# Designing a minibinder for GTP cyclohydrolase 1

An arginine stands at the end of a helix in GTP cyclohydrolase 1 from Actinomycetota, next to an isoleucine. Together they form part of a site built from helices, strands and loops, which a 63-residue minibinder meets mainly with its first and third helices. Every structure and binding outcome here is computed, and none has been measured.

Target sequence: MPGRIVDASRLDLDAAERAAHELLRAIGADLDYPGLAETPRRIAASLAELLTPAEFTATLFRNERYDELILVRDISFQSLCMHHLLPFHGVAHVAYLPGDCIIGISKLARVVEAFARDLQLQERMTVQIADWLEQELSPRGVGVVLSAEHMCMTIRGIRKPGARTVTSAVRGKLRSDARTREEFFSLVERC

Starting binder: SDEEIDKKYLPQAEFTLLLLFIYGKKGDRKSGEESLEQAREKFGEKTHNYKVIKSYFDFLFNN

Substitutions are always in the binder. Each design is made from the best design so far and compared with it, and only improvements are carried forward.

## Helices 1 and 3 at the target surface

Binder F15, in helix 1, rests against target L23, L24, I27 and I43. If F15L were made, would you expect a stronger or weaker binder?

Neither; predicted binding is comparable, and F15 stays. Leucine reaches only L24 and I27, which suggests that partial coverage of this hydrophobic patch is enough.

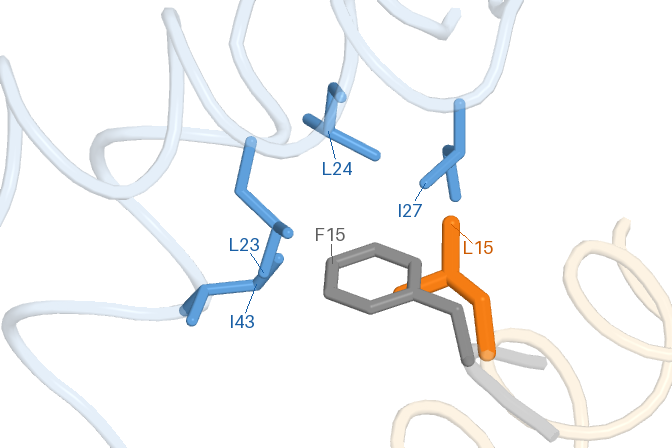
F15L beside target L23, L24, I27 and I43, with the old side chain gray, the new one orange and target residues blue. Each close-up shows one of several predicted models, with close polar atoms joined by dashes; only those that persist from model to model count as bonds in the text.

Binder H48, in helix 3, hydrogen-bonds to the backbone of target T154 and touches I155 and R159. True or false: H48I weakens predicted binding.

True, and the design cannot be placed reliably on the target. An isoleucine side chain cannot form hydrogen bonds, so it probably leaves that backbone group without a partner.

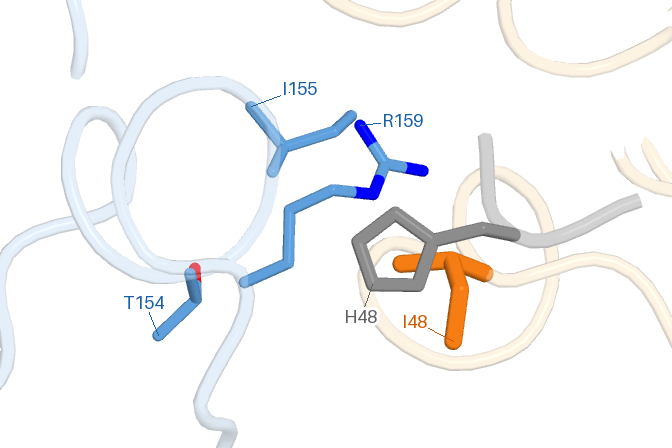
H48I with target T154, I155 and R159.

In helix 1, binder E14 lies against target L86 and R156 and forms a salt bridge with the latter, while binder L19 touches target I43. Is the effect of E14K+L19F on predicted affinity positive, negative or null?

Negative, with no dependable binding position. Lysine would put a positive charge beside R156 and phenylalanine might crowd I43, but the two effects cannot be separated.

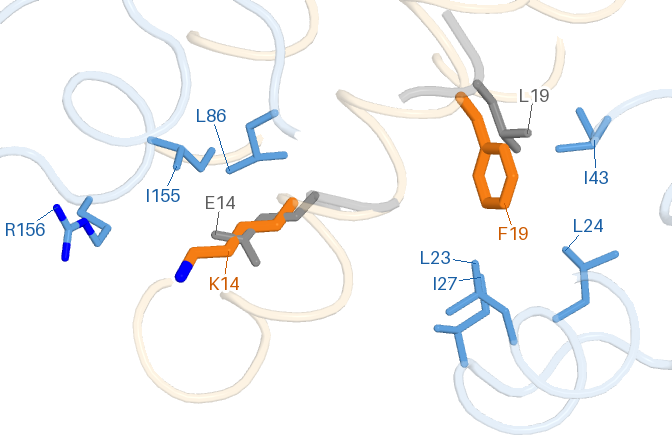
E14K+L19F among target L23, L24, I27, I43, L86, I155 and R156.

Binder K25, further along helix 1, touches target L50 and Q78 and pairs with E113, close to the like charge of R117. Would E14L+K25H, which also replaces the partner of target R156, disrupt binding?

Yes, predicted binding falls sharply and the placement is uncertain. Both salt bridges are probably gone, since leucine is uncharged and histidine is short and mostly neutral.

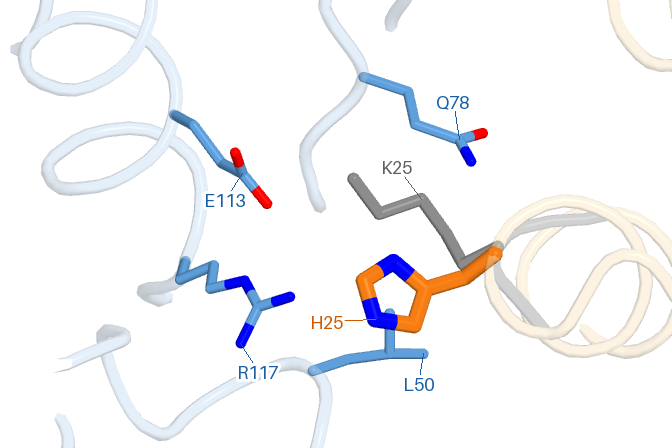
K25H near target L50, Q78, E113 and R117.

## The middle of helix 1 and its neighbors

Binder L17 contacts target M151 and I155, and binder F21 covers target Q78, S79, L80 and P87. Can you tell whether L17N+F21V improves or worsens binding?

It worsens predicted binding greatly, and no convincing complex emerges. Asparagine brings a polar group to a greasy surface and valine is much smaller than the ring it replaces, so either could undermine the packing.

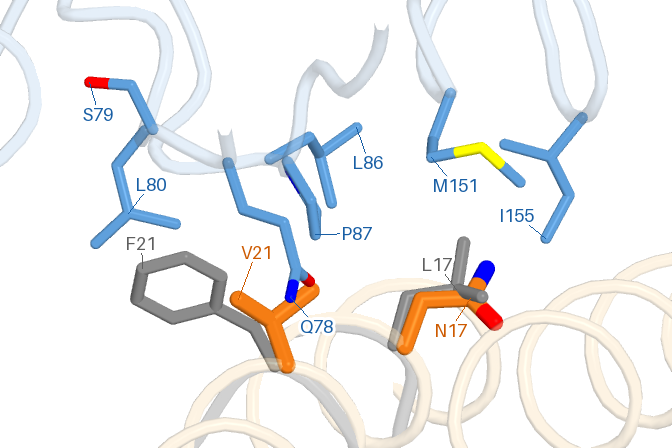
L17N+F21V laid onto the earlier design's pose, with target Q78, S79, L80, L86, P87, M151 and I155.

Binder E14 offers both contact with target L86 and a charge opposite target R156. If E14M were made, would you call the result stronger or weaker?

Weaker, by prediction. Methionine still touches L86 and R156 but forms no salt bridge. As the only substitution in this design, it points to the negative charge as the useful feature.

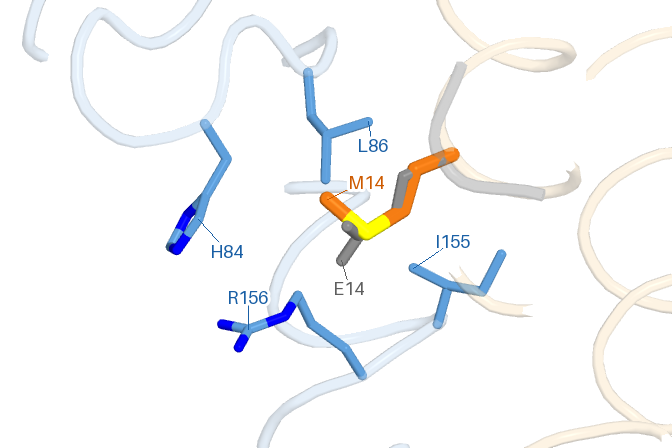
E14M with target H84, L86, I155 and R156.

Binder F21 sits over target Q78, S79, L80 and P87, while binder S55, in helix 3, has no consistent contact. True or false: F21Y+S55R makes a weaker binder.

False; it is predicted to be stronger and becomes the best design so far. Y21 keeps the ring's contacts and adds target L50. R55 forms a salt bridge with target E149 and touches P161, and binder E14 now meets target I155. The new charge pair is a plausible contributor, but neither substitution is tested alone.

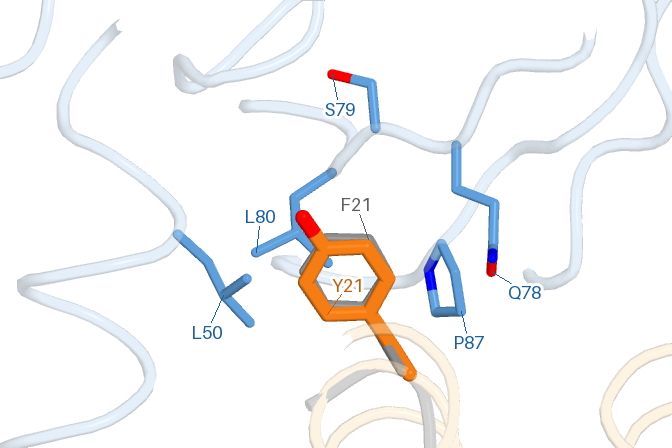
F21Y against target L50, Q78, S79, L80 and P87.

Binder F15 occupies the patch around target L24, and binder K25 lies between target E113 and R117. Is the modelled effect of F15W+K25M on affinity positive, negative or null?

About null, so neither is kept. Tryptophan touches the same residues as phenylalanine. Methionine retains target L50 and Q78 but loses the salt bridge, and binder I22 loses target S46. Relief from repulsion by R117 may offset the lost attraction to E113.

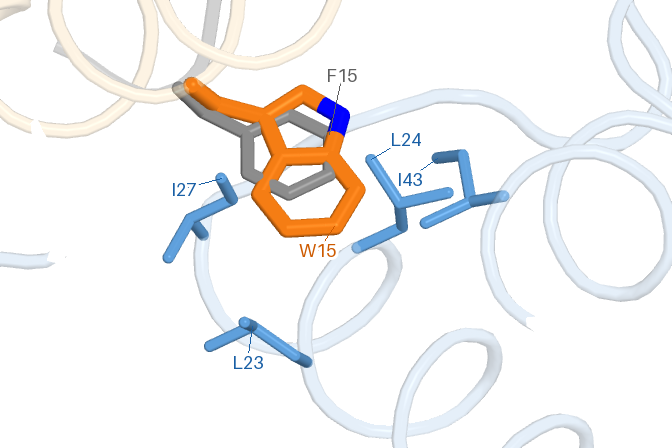
F15W beside target L23, L24, I27 and I43.

Binder L18 leans on target L80, whereas binder Y23, also in helix 1, only grazes target T39 and R42. Would L18E+Y23V disrupt binding?

Yes, severely in the prediction, which finds no trustworthy placement. Burying a charge against L80 is a likely cost, although valine might also destabilize the binder's helix.

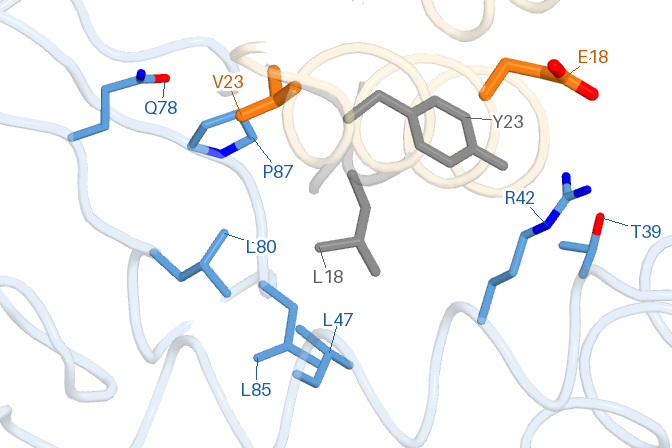
L18E+Y23V laid onto the earlier design's pose, with target T39, R42, L47, Q78, L80, L85 and P87.

## Around target I155 and Q78

Binder A13, in helix 1, just brushes target I155. Binder H48 now hydrogen-bonds to target R159 and the backbone of T154 and I155, and lies against I155 and R159. Does A13Q+H48K improve or worsen binding?

Predicted binding is far worse, and the binder's position is unresolved. Lysine may fail to reproduce histidine's hydrogen bonds while repelling R159, and glutamine may be too large for alanine's space.

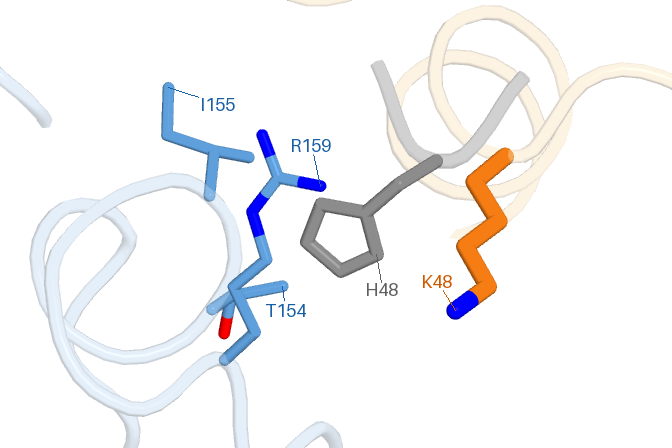
H48K with target T154, I155 and R159.

Binder K25 runs past target L50 and Q78 to pair with E113. If K25R were made, would you expect stronger or weaker binding?

Stronger, according to the model, and R25 is carried forward. Arginine keeps those contacts, remains near target R117 and adds a hydrogen bond to the backbone of Q78. Binder I22 loses target S46, and binder Q38 loses target Y33. Arginine's broad, hydrogen-bonding tip probably suits this polar spot better than the tip of lysine or methionine.

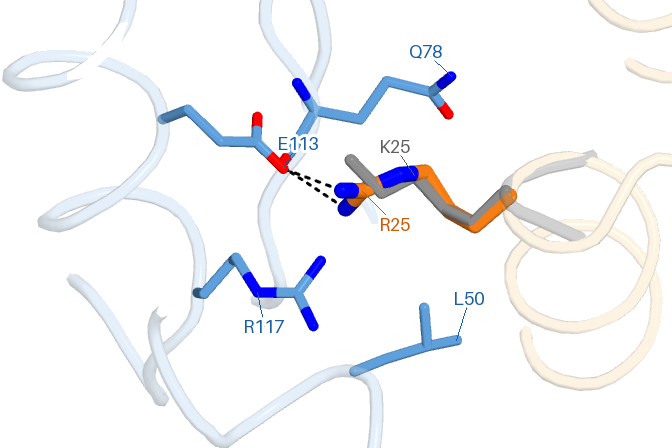
K25R near target L50, Q78, E113 and R117.

## The helical face of the target

With R25 in place, binder F15 still contacts target L23, L24, I27 and I43. True or false: F15L now weakens binding.

False; predicted binding barely shifts, and F15 remains. Leucine again touches only L24 and I27, so the tolerance seems to persist after the changes elsewhere.

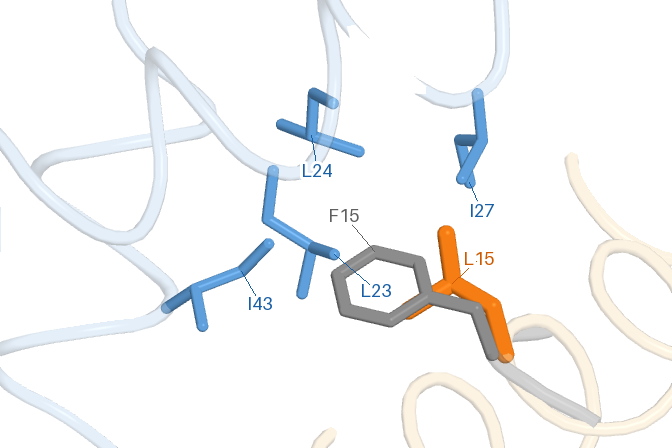
F15L in the updated binder, with target L23, L24, I27 and I43.

F15Y adds a hydroxyl to that same ring on the target's hydrophobic patch. Is its effect on predicted affinity positive, negative or null?

Essentially null, and it is not adopted. Tyrosine keeps target L23, L24 and I27 but loses I43. The patch appears to accept sizable hydrophobic or aromatic side chains of several shapes.

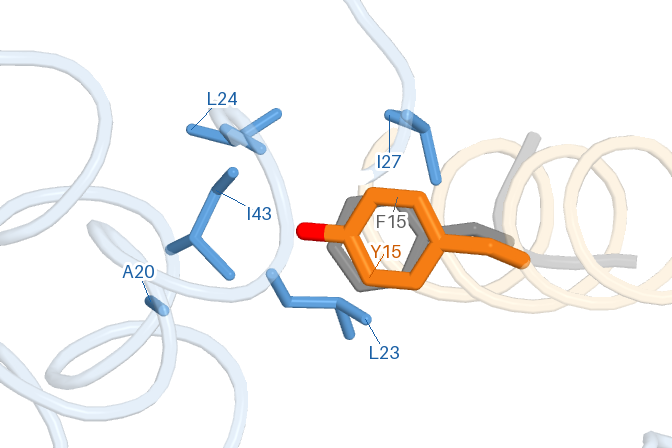
F15Y among target A20, L23, L24, I27 and I43.

Binder K26, in helix 1, touches target S46 and L50 and forms a salt bridge with E49. Binder L60, in helix 3, scarcely reaches target Q78. Would K26M+L60V disrupt binding?

Yes, binding is predicted to weaken. Methionine lies against S46, E49 and L50 without the charge pair, and valine still only skims Q78. The lost salt bridge is the likelier cause, though it is not isolated.

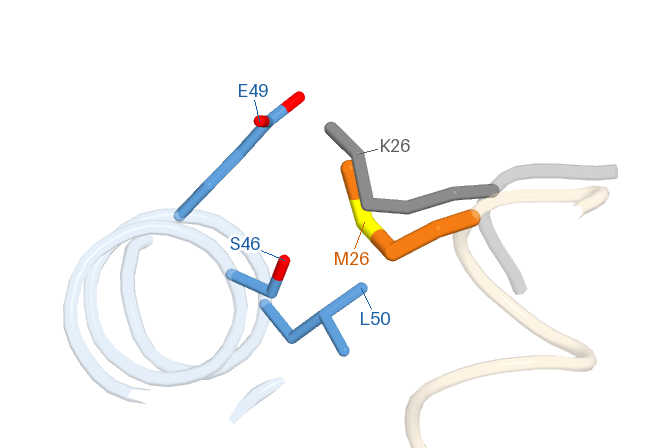
K26M with target S46, E49 and L50.

## Target I155, R156 and the strands

In helix 3, binder N49 makes only glancing contact with target I155, as binder L60 does with target Q78. Can you tell whether N49F+L60N improves or worsens binding?

It improves predicted binding, and both are kept. F49 settles against I155 and N60 hydrogen-bonds to Q78. Binder A13 also gains contact with I155, while binder H48 stops packing against it. Each substitution seems to match its partner, one nonpolar and one polar, but their shares of the gain are unknown.

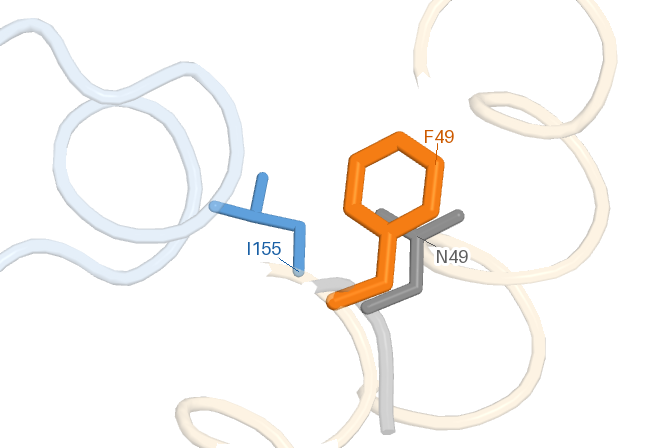
N49F beside target I155.

In helix 1, binder L10 contacts target I155 and R156, and binder L17 contacts target M151 and I155. If L10Q+L17Y were made, would the binder be stronger or weaker?

Weaker, in the prediction. Q10 hydrogen-bonds to target R159 and the I155 backbone, and Y17 adds contacts with target L86 and P87 and a hydrogen bond to T154. Binder D6 also gains a salt bridge with R159. However, L10's hydrophobic packing is gone, binder A13 loses I155, and binder H48 loses its bond to the I155 backbone. The new polar contacts may not repay those losses, though the contacts alone do not settle it.

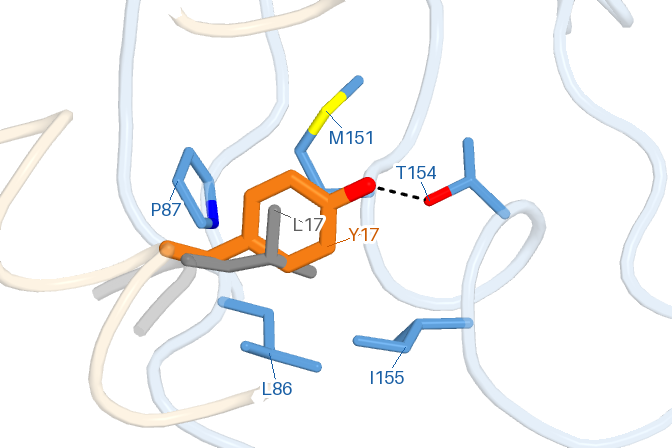
L17Y with target L86, P87, M151, T154 and I155.

Binder E14 touches target L86 and pairs with R156. True or false: E14D weakens binding.

False; predicted binding hardly moves, and E14 stays. Aspartate preserves both interactions, and binder Y56 gains packing against target Q78. Given the poorer designs with lysine, leucine or methionine here, charge seems to matter more than length.

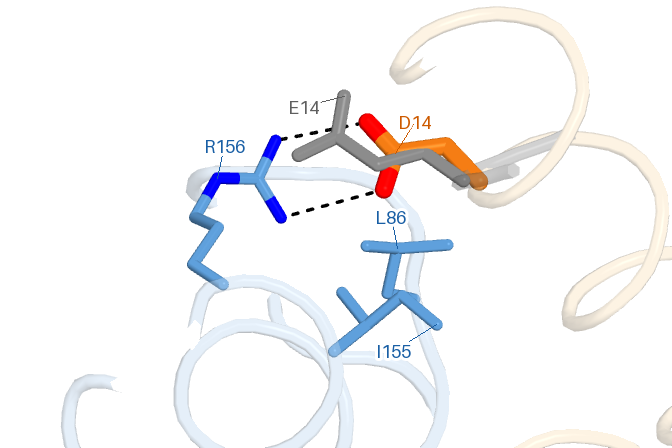
E14D near target L86, I155 and R156.

Binder Y21 covers target Q78, L80 and P87, and its neighbor I22 nestles among target I43, L47 and L50. Is the effect of Y21K+I22S on predicted affinity positive, negative or null?

Strongly negative, with no reliable bound arrangement. Trading a ring and a branched hydrocarbon for a charged chain and a small polar one probably strips packing from the center of the interface.

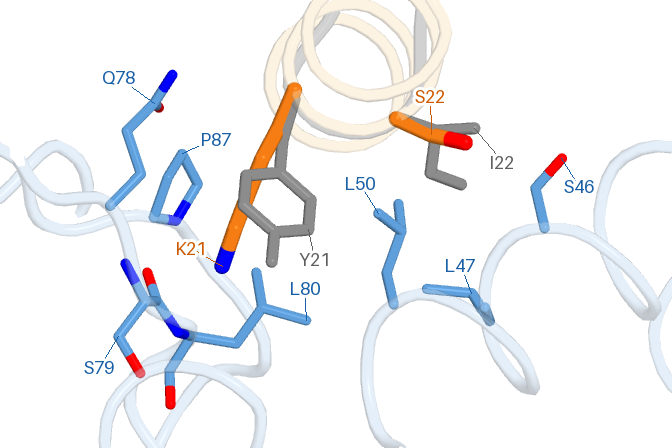
Y21K+I22S laid onto the earlier design's pose, with target S46, L47, L50, Q78, S79, L80 and P87.

## What the target wants

The best design overall carries F21Y+K25R+N49F+S55R+L60N. Its interface is modelled with confidence, and it is predicted to bind far better than the starting binder.

Final binder: SDEEIDKKYLPQAEFTLLLLYIYGRKGDRKSGEESLEQAREKFGEKTHFYKVIKRYFDFNFNN

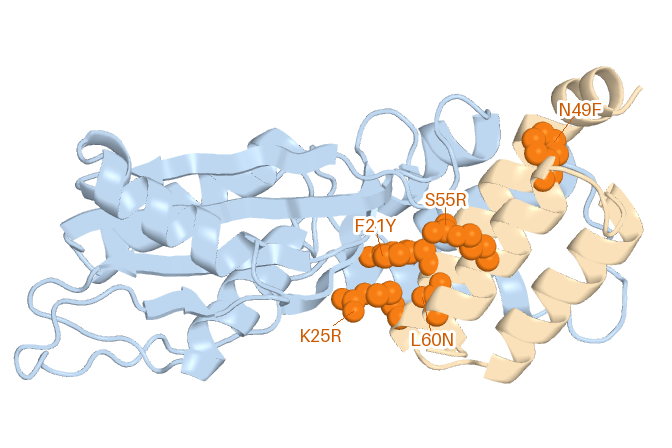
The whole final complex, with the target pale blue, the binder pale orange and side chains that differ from the start as orange spheres.

The predictions favor a hydrophobic face on helix 1. Binder L10 and L17 lie against target I155, L18 against L80 and L85, an aromatic residue at 21 over the strands, and I22 among I43, L47 and L50. The evidence here comes from paired substitutions, so it supports the face as a whole better than any single residue. Binder position 15 is permissive, accepting phenylalanine, leucine or tyrosine, and apparently tryptophan.

Around that face, they favor an acid at binder 14 for target R156, arginine at 25 for target E113 and Q78, and probably a positive charge at 26 for target E49. The backbone hydrogen bond first seen for R25 is absent from the final model, so that explanation remains tentative.

On helix 3, they favor histidine at 48 for the backbone of target T154 and I155. The improved designs also bring F49 to target I155, R55 to E149 and N60 to Q78. Binder V52, Y56 and F59 make contacts but are never varied.

The changes to avoid, by these predictions, are removing the acid at 14, replacing H48 with isoleucine or probably lysine, and putting small, polar or charged side chains into the hydrophobic face. Extra hydrogen bonds do not guarantee better predicted binding when they displace existing packing.